# Tuning a minibinder against a Bacillaceae SHSP domain protein

The surface this binder covers is mostly β-sheet, with a hydrophobic patch among acidic side chains, a few arginines and a helical segment alongside. It belongs to a small heat shock protein (SHSP) domain-containing protein from Bacillaceae.

Target sequence: MGRNSEDNPFKEMEKWLEHFFLDPLTSYLDQSAFRIDIFETDAEYIVEALLTDYTAAMLSVILNGHELIIRAEKDKETVSREVDFPFLLTDKQVTSRFSCGILEIFISKTSKGSGKDRRVPIQ

The 71-residue minibinder meets it mainly through its first helix and fourth strand.

Starting design: PIIINIKLILIDPDRSLYRIVAVLDGETIAQTREPIRGERSARAAARAIRDRLDLEYPPGTQYIFRFEKEN

In silico complex, binder last:
């Protein structure tokens, strides 16, 4: 049991973001389903899904452990994307809103969530 | 693969003004000409810059978005 500095969790997420966007599956899904962009601030991660042909009622945001699931249903067709985070997403406060064709998902770095798999209301 | 960092720089916190700067290998390759008011508008501008750069850079180019504060 050696003396090691704790890994910087901020650094782990930076490496994860690089791996996520370098993954060829990400580019494929951006084209075949819908584009996802991830922004980082000091306080949160902001996931944006470009869903220009949808309304909020057609959309679902679901947290399942480490997984963010975005579903969009139109004309009896369902398109979905899943994003696996390197941390328990269910332990974070997550809010969502939809406006002007953009679904925004705000994942707090500091505020705790319930720890349960859940559907996030879309404001 | 090419990685372009798109920085959303808060230049005036009181007015919520941002400048968006795209950086490749330490060089600024694109930036907004006028300040942008509001975080949501800044994200929209960042996506617009990415869309424009994607026309000029090879397939597989990746874009990382980060908010930063100016001093």
């Amino acid at each position: 049991m050696g003396r090691n500095s704790e890994d910087n969790p901020f650094k782990e997420m930076e490496k994860w973001l690089e791996h996520f966007f370098l993954d060829p599956l990400t580019s494929y899904l951006d084209q075949s389903a819908f584009r996802i962009d991830i922004f980082e601030t000091d306080a949160e991660y902001i996931v944006e899904a470009l869903l220009t042909d949808y309304t909020a009622a057609m959309l679902s945001v679901i947290l399942n452990g480490h997984e963010l699931i975005i579903r969009a249903e139109k004309d009896k067709e369902t398109v979905s994307r899943e994003v696996d985070f390197p941390f328990l997403l269910t332990d974070k406060q997550v809010t969502s809103r939809f406006s002007c064709g953009i679904l925004e998902i705000f994942i707090s770095k500091t505020s705790k969530g319930s720890g349960k798999d859940r559907r996030v209301p879309i404001q | 693969p090419i990685i372009i960092n798109i920085k959303l720089i808060l230049i005036d916190p009181d007015r919520s003004l941002y400048r968006i700067v795209a950086v490749l290998d330490g060089e600024t390759i694109a930036q907004t000409r006028e300040p942008i008011r509001g975080e949501r508008s800044a994200r929209a501008a960042a996506r617009a810059i990415r869309d424009r750069l994607d026309l000029e850079y090879p397939p597989g180019t990746q874009y990382i978005f980060r908010f930063e504060k100016e001093n």

Every structure and every effect on binding described here comes from computation, not measurement. Each round makes a replacement in the template, meaning the best design so far, and is judged against it.

## Round 1: R43L

R43L is predicted to weaken binding greatly. On the binder helix, Arg43 lies against target Phe39, Ile46 and Glu48 and forms salt bridges with Glu48 and Glu104. With leucine, no reliable binding mode emerges, suggesting that a short, purely hydrophobic side chain cannot serve both the patch and its polar rim.

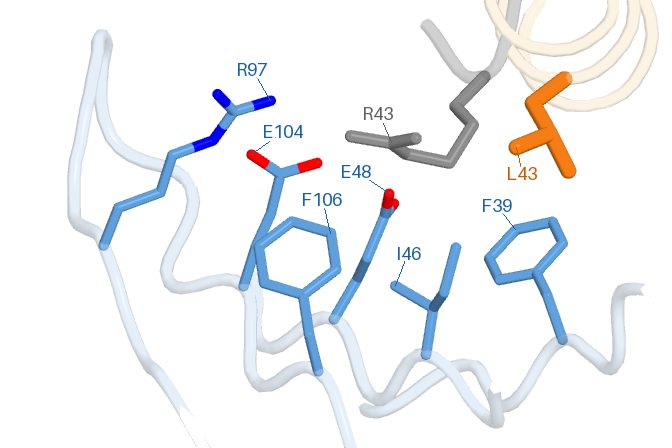
R43L beside target Phe39, Ile46, Glu48 and Glu104, with the old side chain gray, the new one orange and target residues blue. The close-ups each come from a single predicted structure, whose polar contacts are dashed; the text counts only contacts that most of the models share.

## Round 2: R43A

R43A is far inferior by the score. The binder again cannot be placed with confidence, probably because a methyl group offers little cover for target Phe39 and Ile46 and nothing for the glutamates.

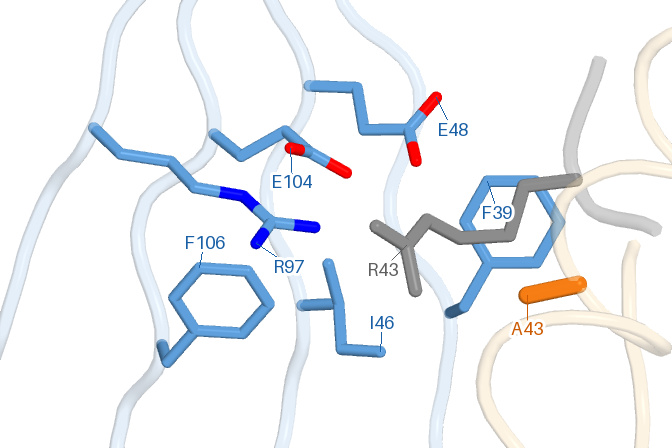
R43A with target Phe39, Ile46, Glu48 and Glu104.

## Round 3: I64V

The predicted effect of I64V is neutral. Ile64, on the binder's fourth strand, only grazes target Glu18, and valine makes no lasting contact, so there seems little to lose. The starting design remains the template.

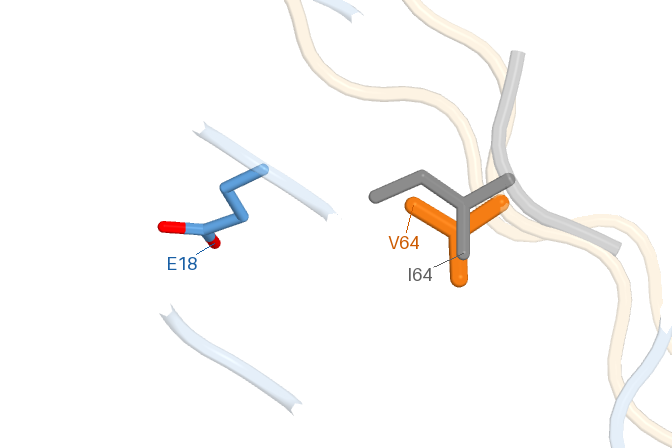
I64V near target Glu18.

## Round 4: E39G

With E39G, the modelled interface improves. Glu39 on the binder helix sits close to target Glu44, and glycine, which makes no stable contact itself, plausibly helps by removing that repulsion.

Elsewhere, binder Arg66 gains a salt bridge with target Glu18, and binder Pro1 leaves target Leu22. Binder Phe67 settles against target Asp42, giving up contact with Phe39 and a backbone hydrogen bond with Glu40. E39G is carried forward.

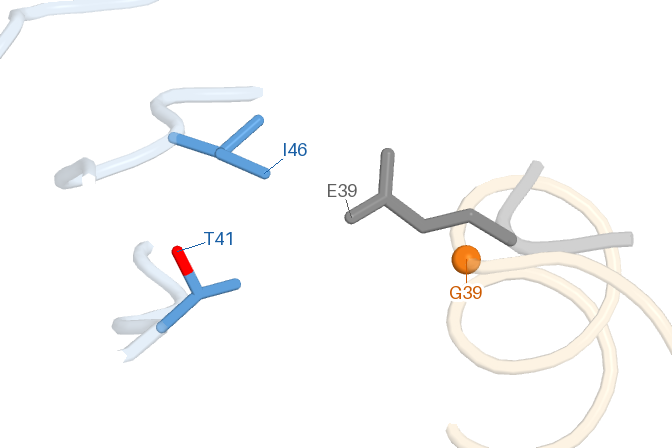
E39G with target Thr41 and Ile46.

## Round 5: D54E

D54E has a negative predicted effect. Asp54 on the binder helix has no regular partner, whereas the longer glutamate forms a salt bridge with target Arg35. Binder Gln62 also gains contact with target Phe21, but binder Arg40 loses a hydrogen bond to target Ser99, which may outweigh those gains.

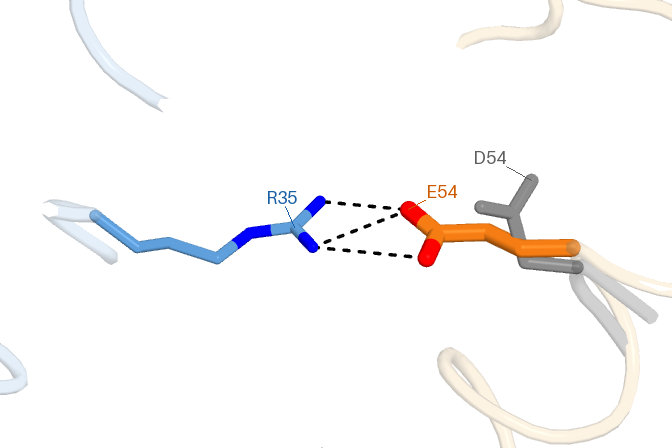
D54E beside target Arg35.

## Round 6: F67R

The modelled interface deteriorates with F67R. Phe67 on the binder's fourth strand rests against target Glu40, Thr41 and Asp42. Arginine keeps the first two contacts, reaches Phe10 and pairs with Asp42, but it also approaches target Lys109, and binder Lys69 loses its own bridge to Asp42. The new charge seems to take over an existing partner while adding repulsion.

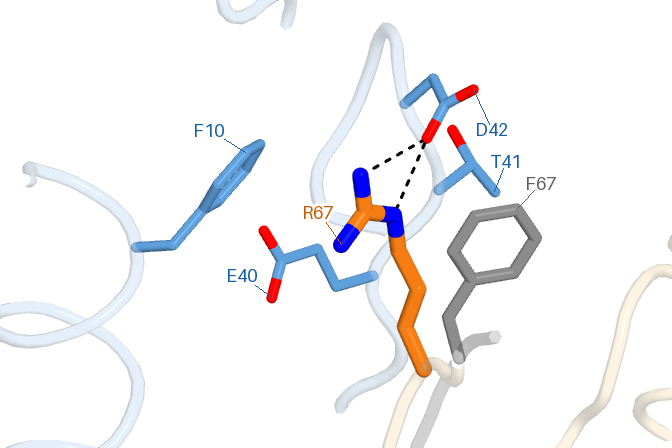
F67R among target Phe10, Glu40, Thr41 and Asp42.

## Round 7: R40K

R40K is predicted to weaken binding sharply. Arg40 on the binder helix hydrogen-bonds to target Ser99 and pairs with Glu104, despite the nearby target Arg97. Lysine keeps the charge, yet yields no dependable complex. The reach and multiple hydrogen-bond donors of arginine probably matter here.

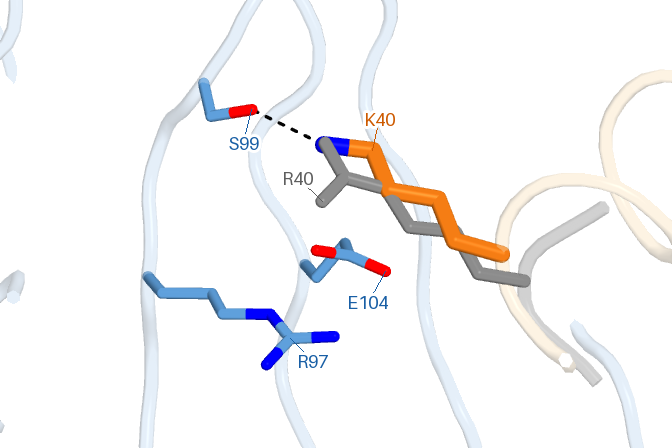
R40K with target Arg97, Ser99 and Glu104.

## Round 8: D51N

By the score, D51N is inferior. Asp51 on the binder helix has no persistent target contact, and asparagine merely brushes target Arg35. Binder Pro1, Asp54 and Gln62 gain contacts elsewhere, but Gln62 leaves target Leu22, and binder Arg66 and Phe67 let go of target Glu18 and Asp42, respectively. The cost may therefore be indirect, along the fourth strand.

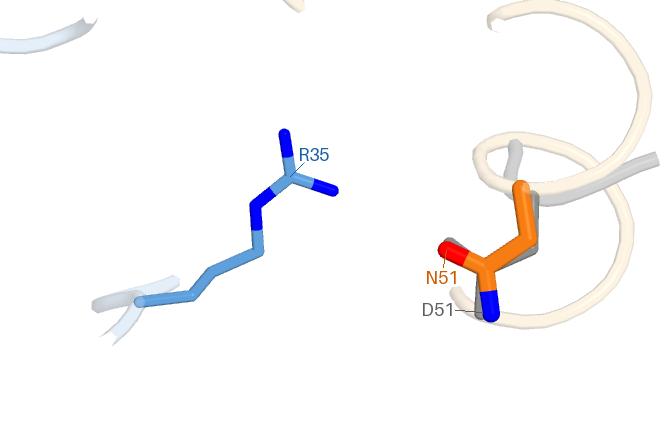
D51N near target Arg35.

## Round 9: R66M

The predicted effect of R66M is strongly negative. From the fourth strand, binder Arg66 forms salt bridges with target Glu14 and Glu18. Methionine is long but uncharged and holds neither, which points to charge pairing as this position's contribution.

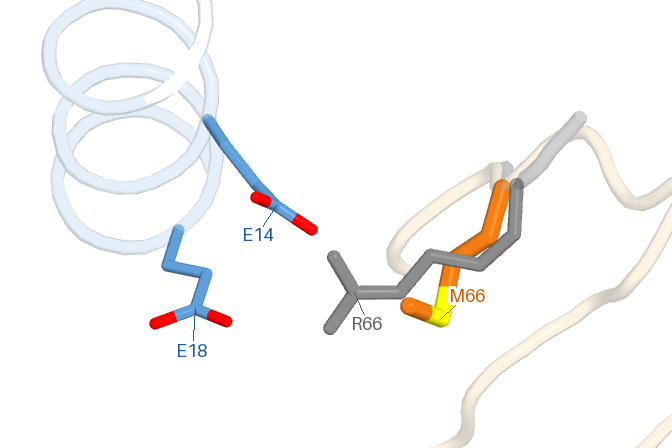
R66M with target Glu14 and Glu18.

## Round 10: K69E

K69E makes the modelled interface deteriorate severely. Lys69, further along the same binder strand, lies against target Asp42 and forms a salt bridge with it. Glutamate puts like charges together, and binder Phe67 also loses touch with Asp42. New contacts from binder Gln62, Ile64 and Arg66 apparently cannot offset the reversal.

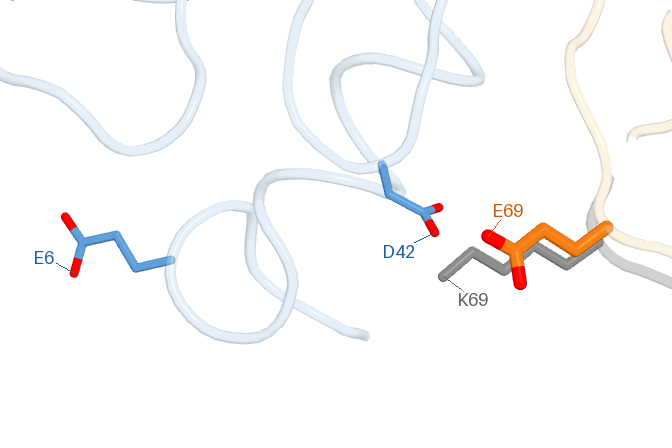
K69E with target Glu6 and Asp42.

## Round 11: R43Q

R43Q is far inferior to the template by the score. Glutamine can form hydrogen bonds, but the binder finds no convincing position. This side chain may be too small to cover target Phe39 and Ile46 while reaching Glu104, as arginine does.

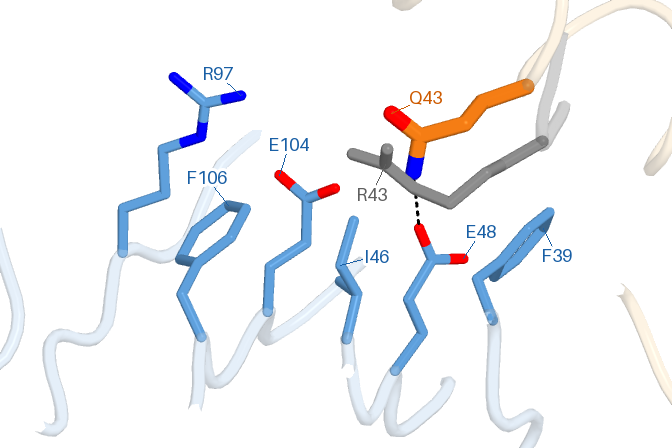
R43Q with target Phe39, Ile46, Glu48 and Glu104.

## Round 12: R43K

R43K has a large negative predicted effect. Lysine could in principle keep arginine's bridges to target Glu48 and Glu104, yet the binder's placement becomes uncertain. Charge alone is evidently insufficient, and a flat group able to combine packing with hydrogen bonding may be what is missing.

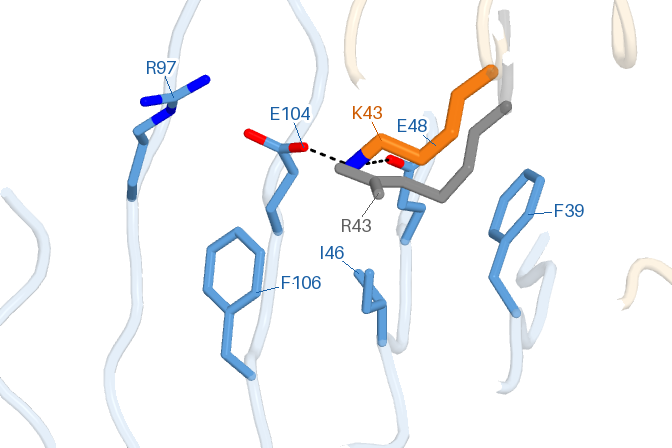
R43K with target Phe39, Ile46, Glu48 and Glu104.

## Round 13: F67Y

F67Y is predicted to strengthen binding. Tyrosine lies against target Glu40, Thr41 and Asp42 just as phenylalanine does, so the contacts do not explain the gain. A hydroxyl-bearing ring may simply suit these polar surroundings. The template becomes E39G+F67Y.

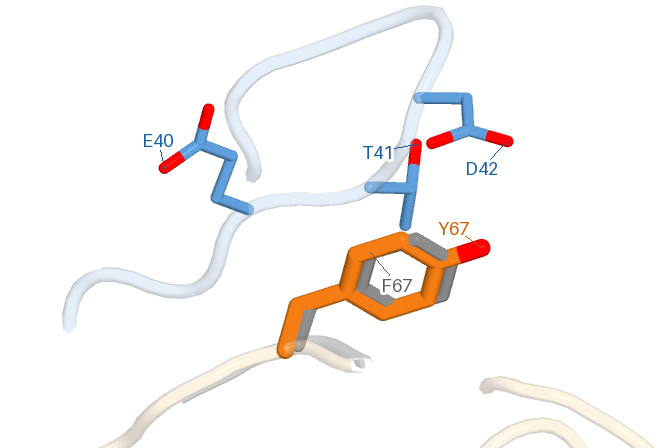
F67Y beside target Glu40, Thr41 and Asp42.

## Round 14: R43Y

R43Y is far superior by the score. Tyrosine gives up arginine's salt bridges but still covers target Phe39 and Ile46, and it both touches and hydrogen-bonds to Glu104. It also removes a positive charge from beside target Arg97. A long, flat side chain with a polar tip could be what tyrosine and arginine offer that leucine, alanine, glutamine and lysine do not.

The binder also shifts, so the gain may not be wholly local. Its Tyr18 now hydrogen-bonds to target Asp42, and its Arg40 pairs with target Glu44 while releasing the backbone of Ser99. Binder Ile3 and Leu8 leave target Leu22 and Phe39, respectively. R43Y joins the template.

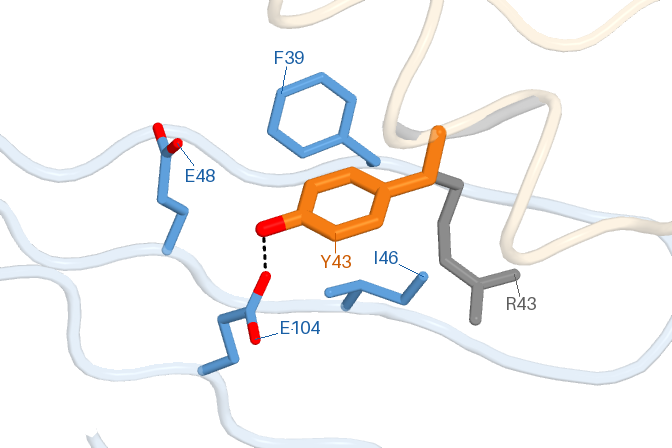
R43Y with target Phe39, Ile46, Glu48 and Glu104, the old binder superposed on the new pose.

## Round 15: L10H

L10H is predicted to weaken binding. Leu10 on the binder's first strand only skims target Asp42, while histidine makes fuller contact with it. That added contact does not account for the decline.

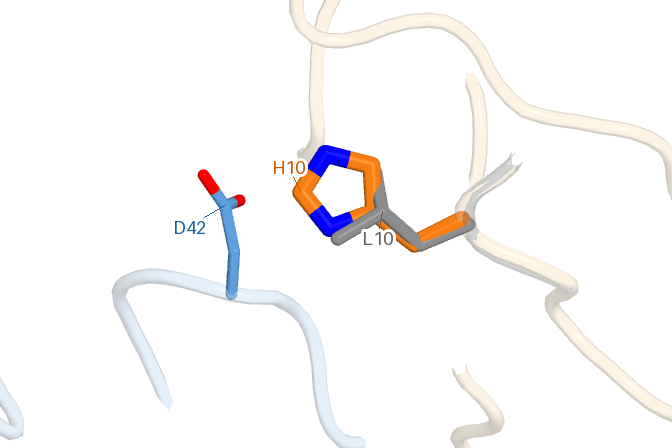
L10H near target Asp42.

## Round 16: R66N

With R66N, the modelled interface deteriorates. The short, neutral asparagine loses arginine's salt bridge to target Glu18, while binder Gln62 and Phe65 lose their respective contacts with target Ser27 and Phe21. As with methionine, removing the charge seems to cost this strand an anchor.

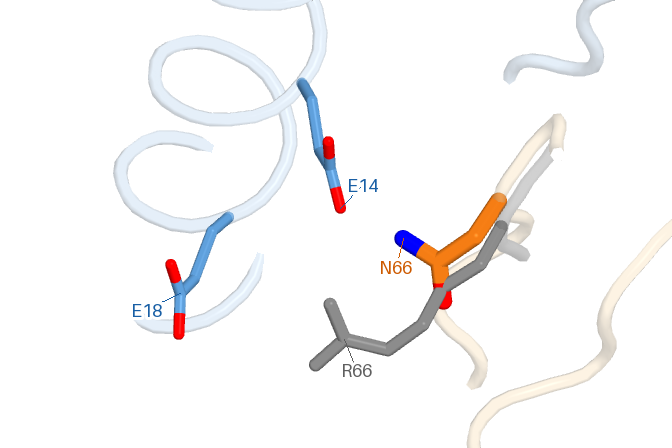
R66N with target Glu14 and Glu18.

## Round 17: R50Q

For R50Q, the predicted effect is strongly negative. Arg50 on the binder helix bridges target Asp37 and Glu48, and with glutamine there is no trustworthy docking arrangement. Those salt bridges appear to be worth much more than relief from the nearby target Arg35.

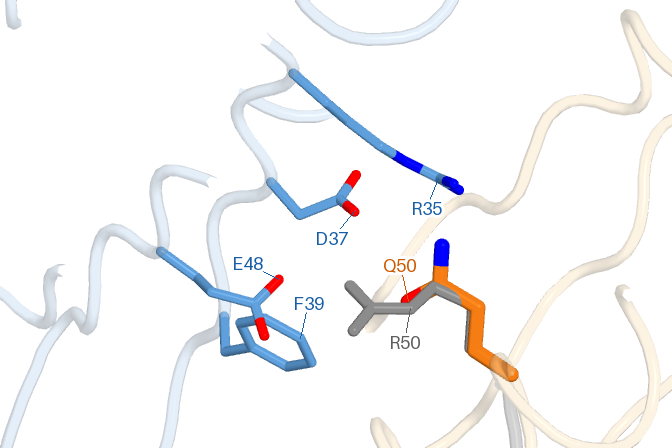
R50Q with target Arg35, Asp37, Phe39 and Glu48, the variant superposed on the earlier pose.

## Round 18: F65V

F65V is inferior by the score. Phe65 on the binder's fourth strand spans target Phe21, Asp37 and Phe39, whereas valine reaches only Phe39. Binder Ile3, Tyr43 and Arg47 gain contacts, but binder Ile64 and Arg66 lose target Leu22 and Glu18. The large ring probably helps seat this whole stretch of strand.

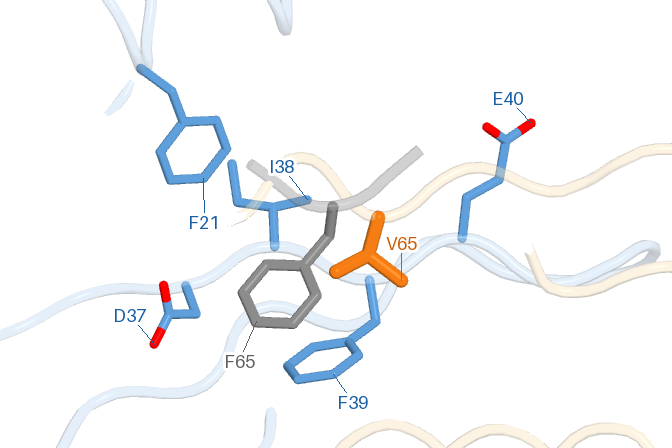
F65V among target Phe21, Asp37 and Phe39.

## Round 19: Y63D

Y63D is predicted to weaken binding. Tyr63 on the same binder strand lightly touches target Phe21, Arg35 and Asp37, while aspartate forms a salt bridge with Arg35. The contacts leave the decline unexplained, though the ring may support the binder's own fold.

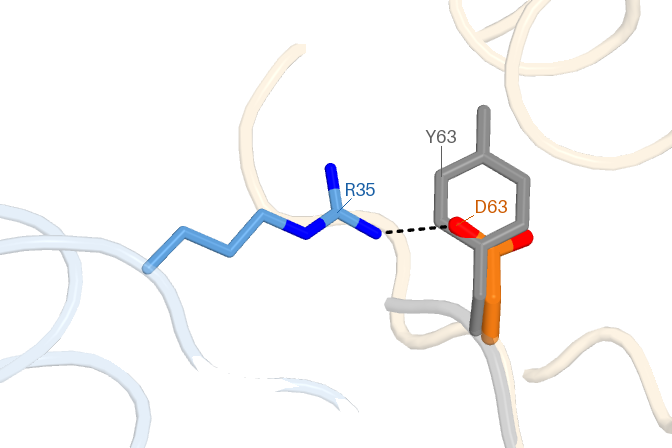
Y63D beside target Arg35.

## The resulting design: E39G+R43Y+F67Y

The best design is E39G+R43Y+F67Y, which is far superior to the start by the score and has a confidently predicted interface.

Final sequence: PIIINIKLILIDPDRSLYRIVAVLDGETIAQTREPIRGGRSAYAAARAIRDRLDLEYPPGTQYIFRYEKEN

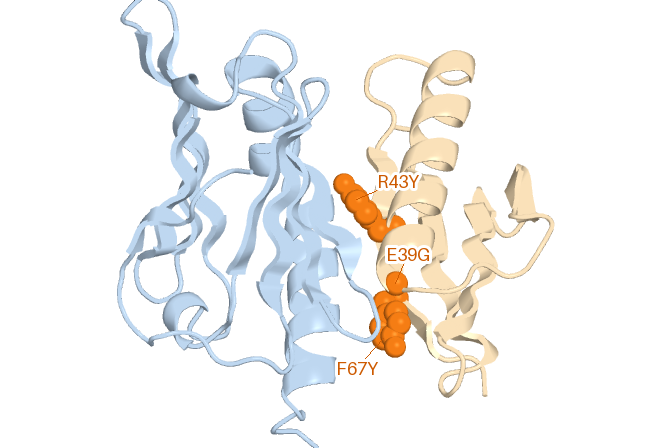
The final complex, with the target pale blue, the binder pale orange and side chains that differ from the start as orange spheres.

## What this target wants from a binder

On the binder helix, the predictions favor a long, flat, polar-tipped side chain at position 43, with tyrosine the best tried, covering target Phe39 and Ile46 and bonding to Glu104. They also favor arginines at binder position 40, which ends up paired with target Glu44, and at 50, facing target Asp37 and Glu48.

Along the binder's fourth strand, they favor phenylalanine at 65 against target Phe21 and Phe39, arginine at 66 for target Glu18, and tyrosine at 67 over target Glu40 to Asp42.

They disfavor acids at binder positions 39 and 69, near target carboxylates, and lysine as a stand-in for arginine at 40 or 43. Replacements that add a contact with target Arg35 also fare worse in these models, so a new salt bridge is best judged together with what changes around it.